The target is a tetratricopeptide repeat protein from Bacteroidales.

Target sequence: MTLPTEITHLIDKNEIEEAIVAITRLIENSHDNACLFFERGRLFWRLERRRDAISDYARAAELDPSSPAAEALEQAMTIMQFYDKSRYNP

Starting nanobody (VHH), numbered sequentially along the chain: QVQLQESGGGLVQAGGSLRLSCAASGRTSSILAMGWFRQAPGKEREFVAAIASTFGITNYADSVKGRFTISRDNAKNTVYLQMNSLKPEDTAVYYCAAKASRSRSGISAYWGQGTQVTVSS

Structures and outcomes here are computed rather than measured, with each effect on binding predicted by scoring a modelled interface.

Problem: The starting nanobody, our first baseline, has no reliable pose on the target. What do G106→D and I107→E in its CDR3 do?

Solution: The predicted effect is neutral. The added negative charges leave the pose unresolved, and the baseline stays.

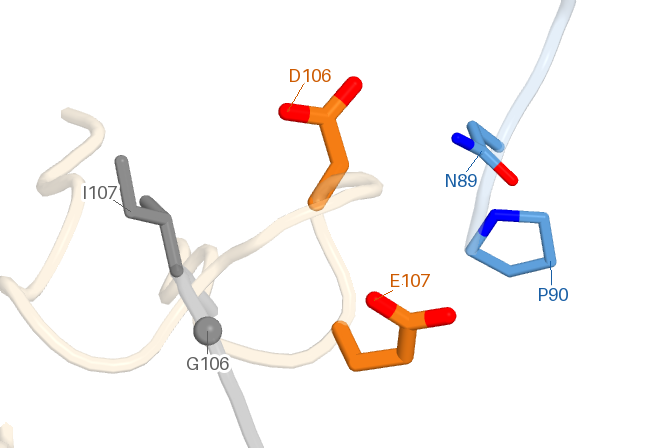
G106→D and I107→E near target N89 and P90, with the old binder laid onto the new pose, old side chains gray, new ones orange and target residues blue. Only one of the repeated predictions is pictured each time, with dashes for its possible hydrogen bonds; some don't hold up in repeat predictions, and the text doesn't count them.

Problem: With no dependable contacts to go on, what about I57→Y in CDR2 and I107→A in CDR3?

Solution: The variant is about level by the score and is set aside. Its placement is still too uncertain to interpret.

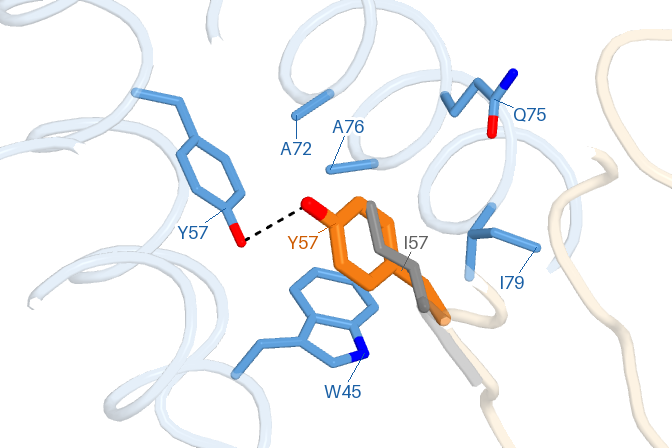
Binder I57→Y beside target W45, Y57 and A76.

Problem: What happens when the same unplaced baseline receives M34→S in CDR1 and S53→A in CDR2?

Solution: The predicted effect is positive, and both changes carry forward. A defined pose emerges, with a backbone hydrogen bond from binder A53 to target Q75 and binder S34 grazing target F82. The smaller side chains may let the loops settle, though neither change can be credited alone.

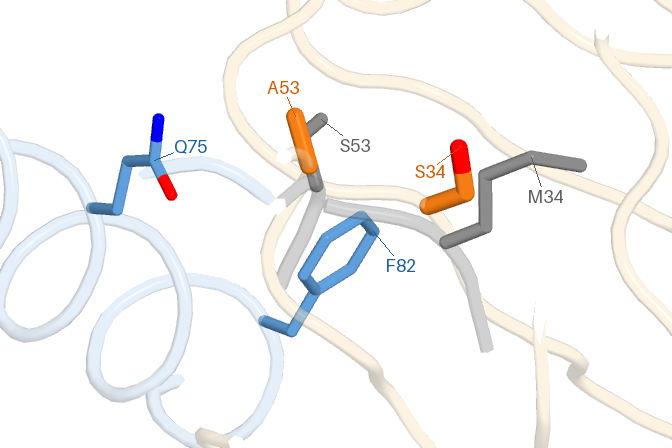
S53→A and M34→S with target Q75 and F82.

Problem: Binder L32 in CDR1 rests against target E74 and T78, while binder A53 bonds to target Q75. How do L32→F and A53→G fare?

Solution: They are far inferior by the score, and the pose becomes unreliable. The ring may crowd the target helix, or glycine may loosen CDR2.

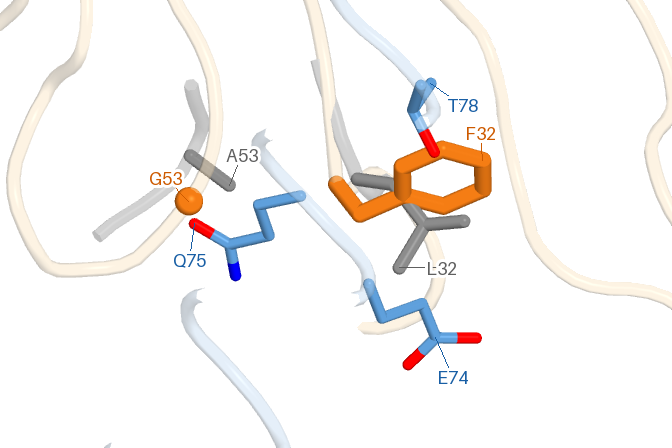
L32→F and A53→G, laid onto the earlier pose, near target E74, Q75 and T78.

Problem: In CDR2, A50 touches target F82 and T54 hydrogen-bonds to target Q75. What follows from A50→Y and T54→Y?

Solution: The predicted effect is strongly negative, so the baseline holds. No credible pose remains, perhaps because one or both sites lack room for tyrosine.

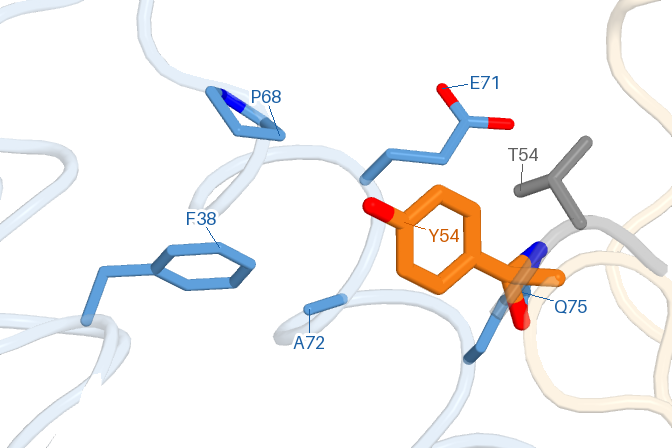
T54→Y near target E71, A72 and Q75.

Problem: Also in CDR2, A52 sits against target Q75, and F55 covers target F38, P68, E71, A72 and Q75. What do A52→Q and F55→Y bring?

Solution: By the score, this variant is far inferior. The binder loses its defined placement, possibly because glutamine is too long for alanine's spot, although the tyrosine may contribute.

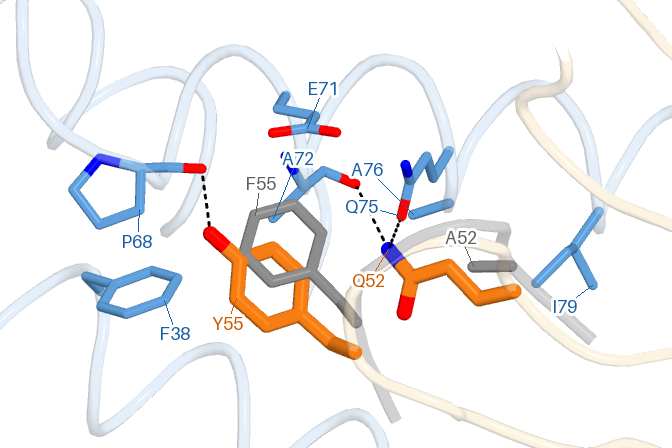
A52→Q and F55→Y with target F38, P68 and Q75.

Problem: Binder A50 meets target F82, and binder I107 brushes target T78 and Q81. How does A50→V with I107→W compare?

Solution: A large negative effect is predicted, and the pair is dropped. There is no trustworthy pose to inspect, but both changes add bulk that may not fit.

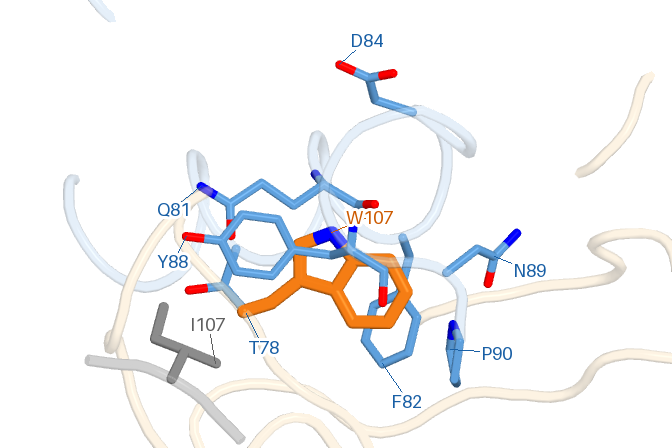
I107→W, laid onto the earlier pose, near target T78, Q81 and F82.

Problem: Binder I57 lies against target W45 and A76, while S101 in CDR3 has no consistent partner. What comes of I57→M and S101→A?

Solution: The variant is superior by the score and becomes the baseline. Binder M57 keeps the old contacts and also reaches target Y57, A72 and Q75, while binder A101 stays unengaged. Flexible, unbranched methionine plausibly fits this largely hydrophobic patch better, though its effect is not isolated.

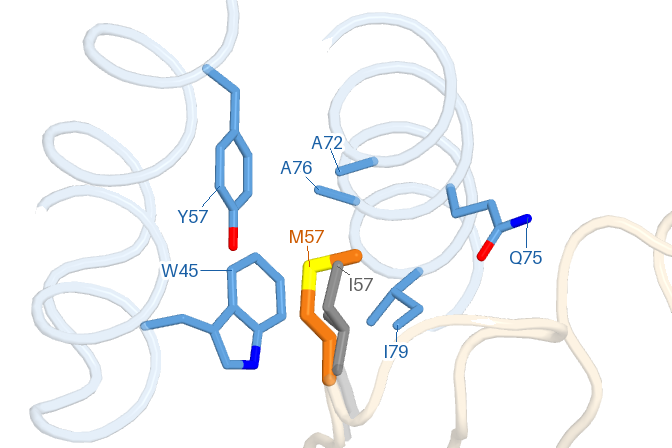
Binder I57→M among target W45, Y57, A72, Q75 and A76.

Problem: In CDR1, L32 contacts target E74 and T78, and S34 and G35 skim target F82. In CDR2, N59 hydrogen-bonds to target R50 and touches target I79. What is the effect of L32→H, S34→F, G35→L and N59→H?

Solution: It is predicted to be negative, and none is kept. Binder H32 meets target Q75 and T78, L35 meets target F82, and H59 retains the bond to target R50, while binder F34 finds no stable partner. Elsewhere, binder A33 loses target T78 and F82, and framework F47 loses target Y83. The added bulk may displace neighboring packing.

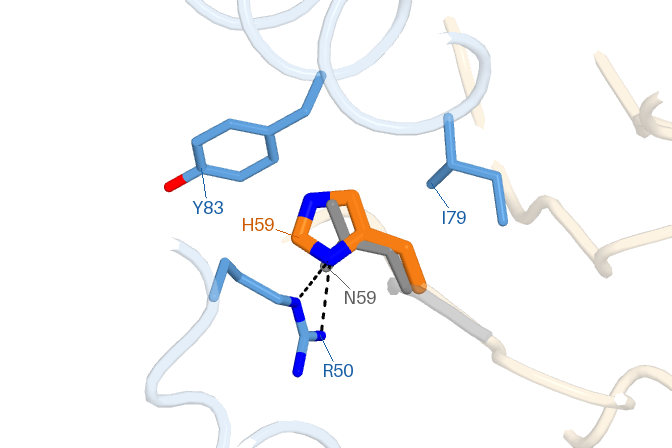
N59→H with target R50, I79 and Y83.

Problem: Binder T54 and F55 both hydrogen-bond to target Q75, and the F55 ring lies on the patch around target F38 and P68. What about T54→Y with F55→S?

Solution: The result is far inferior by the score, with no dependable pose. Both variants carrying T54→Y fare this way, which casts suspicion on tyrosine there, though each includes another change.

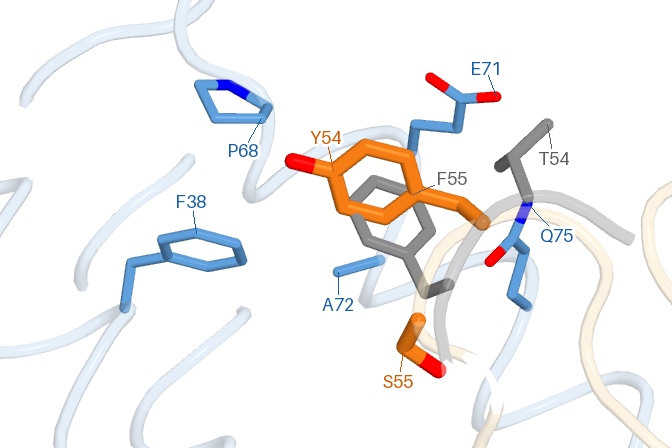
T54→Y and F55→S near target F38, P68 and Q75.

Problem: Binder T54 bonds to target Q75, whereas nearby G56 in CDR2 makes no lasting contact. How do T54→S and G56→D perform?

Solution: Their predicted effect is positive, and both join the baseline. Binder S54 preserves the hydrogen bonding to target Q75, D56 has no steady partner, and F55 loses its backbone bond to that glutamine. These contacts do not explain the gain.

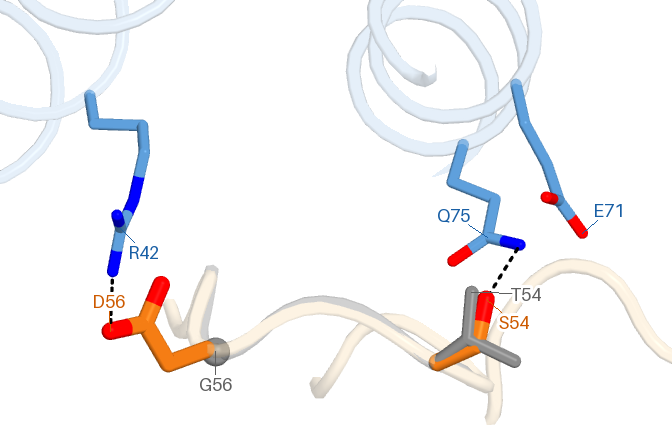
T54→S and G56→D with target R42, E71 and Q75.

Problem: Binder A50 now touches target I79 and F82, M57 fills the patch around target W45, N59 bonds to target R50, and A98 in CDR3 grazes target F82. What do A50→L, M57→N, N59→D and A98→W do together?

Solution: The predicted effect is sharply negative, and the baseline stands. The pose is no longer reliable. Crowding near target F82 and the loss of methionine's hydrophobic packing are both plausible causes.

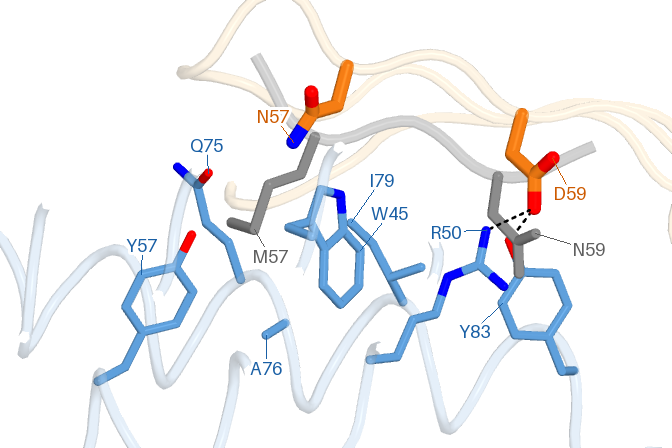
M57→N and N59→D near target W45, R50 and I79.

Problem: Neither S105 nor A109 in CDR3 holds a contact with the target. What happens with S105→G and A109→S?

Solution: The score is essentially unchanged, and the baseline remains. The new residues are equally unengaged, which probably explains the tie.

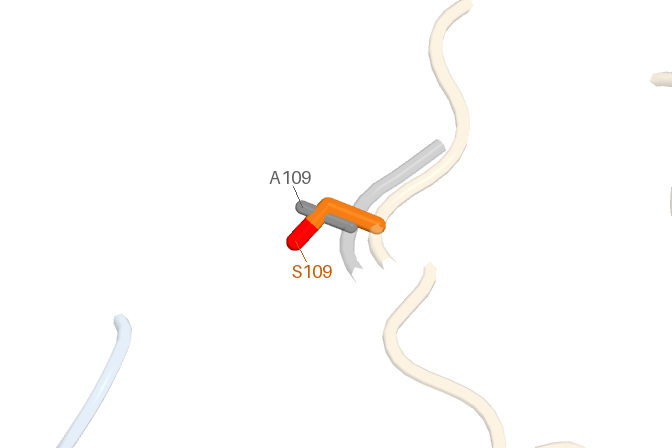
A109→S, with no target residue close enough to draw.

Problem: Binder L32 lies along target E74, Q75 and T78, and F55 still covers the patch that includes target F38. How do L32→I and F55→Y compare?

Solution: They are inferior by the score and are discarded. Binder I32 keeps the same partners. Binder Y55 gains hydrogen bonds to target E71, Q75 and the P68 backbone but leaves target F38, and binder K99 stops packing against target Q81. The new bonds may not repay the lost packing and the cost of taking polar groups out of water.

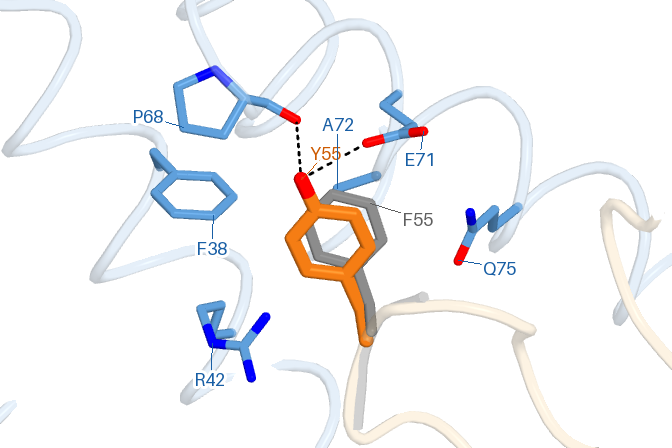
F55→Y with target F38, P68, E71 and Q75.

Problem: Binder S34 skims target F82, A50 contacts target I79 and F82, F55 covers the target's F38 patch, and I107 brushes target T78 and Q81. What results from S34→N, A50→P, F55→Q and I107→T?

Solution: A positive effect is predicted, and all four carry forward. Binder N34 still grazes target F82, P50 nestles against target I79 and Y83, T107 hydrogen-bonds to target Q81, and Q55 has no stable contact. Binder N59 gains hydrogen bonds to target W45 and framework F37 reaches target Y88, while binder A33 and K99 lose packing on target F82 and Q81, respectively. Compact proline and threonine's hydroxyl may support a small reseating that offsets losing the ring, but their contributions cannot be separated.

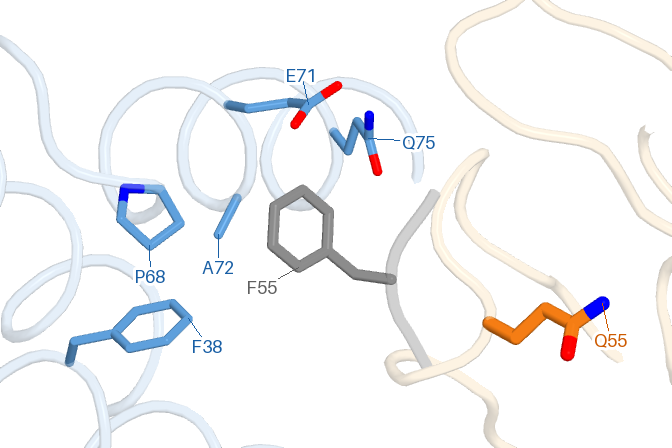
F55→Q near target F38, P68, E71 and Q75.

Problem: Binder S54 has a backbone hydrogen bond to target Q75, and D56 now forms a salt bridge with target R42. What do S54→T and D56→P do?

Solution: The predicted effect is neutral, so the baseline is retained. Binder T54 adds hydrogen bonds to target E71 and Q75, but P56 only brushes target R42 and F37 loses target Y88. The gains and losses appear to cancel.

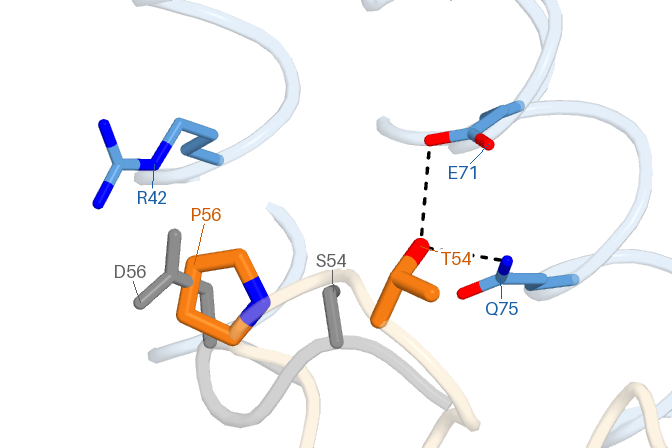
S54→T and D56→P with target R42, E71 and Q75.

The best design carries M34→N, A50→P, S53→A, T54→S, F55→Q, G56→D, I57→M, S101→A and I107→T. It is far superior to the start by the score, and its interface is confidently predicted.

Final sequence: QVQLQESGGGLVQAGGSLRLSCAASGRTSSILANGWFRQAPGKEREFVAPIAASQDMTNYADSVKGRFTISRDNAKNTVYLQMNSLKPEDTAVYYCAAKAARSRSGTSAYWGQGTQVTVSS

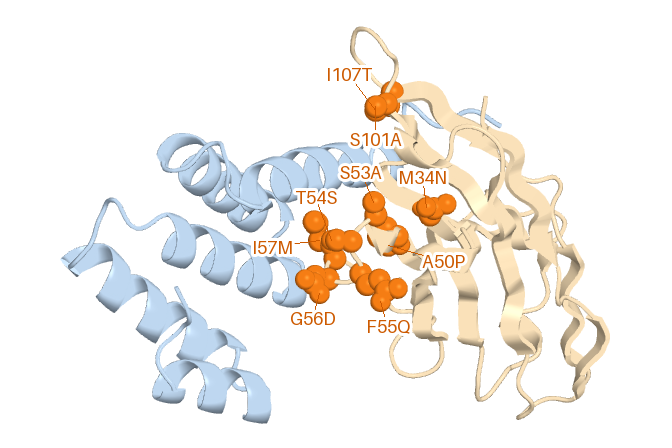
The final complex, with the target pale blue, the binder pale orange and side chains that differ from the start as orange spheres.

Against this target, the predictions favor an interface built around CDR2. Binder M57 supplies a flexible hydrophobic chain for target W45, Y57, A76 and I79. Small residues at binder positions 52 to 54 hold target Q75 through packing and backbone hydrogen bonds, with serine or threonine acceptable at 54. Polar N59 bonds to target W45 and R50, and acidic D56 pairs with target R42.

Around that core, framework aromatics F37 and F47 and compact P50 cover the target's I79, F82, Y83 and Y88 surface. Binder L32 and A33 rest on target T78, K99 and T107 bond to target Q81, and K65 pairs with target E48. A ring at binder position 55 is dispensable in this setting.

The predictions disfavor combinations that put bulky side chains at binder positions 50, 52 or 54, crowd CDR1, or replace M57 with a short polar residue. Because every variant combines changes, these are patterns rather than single-residue rules, but they point toward a close fit with small side chains and added reach at position 57.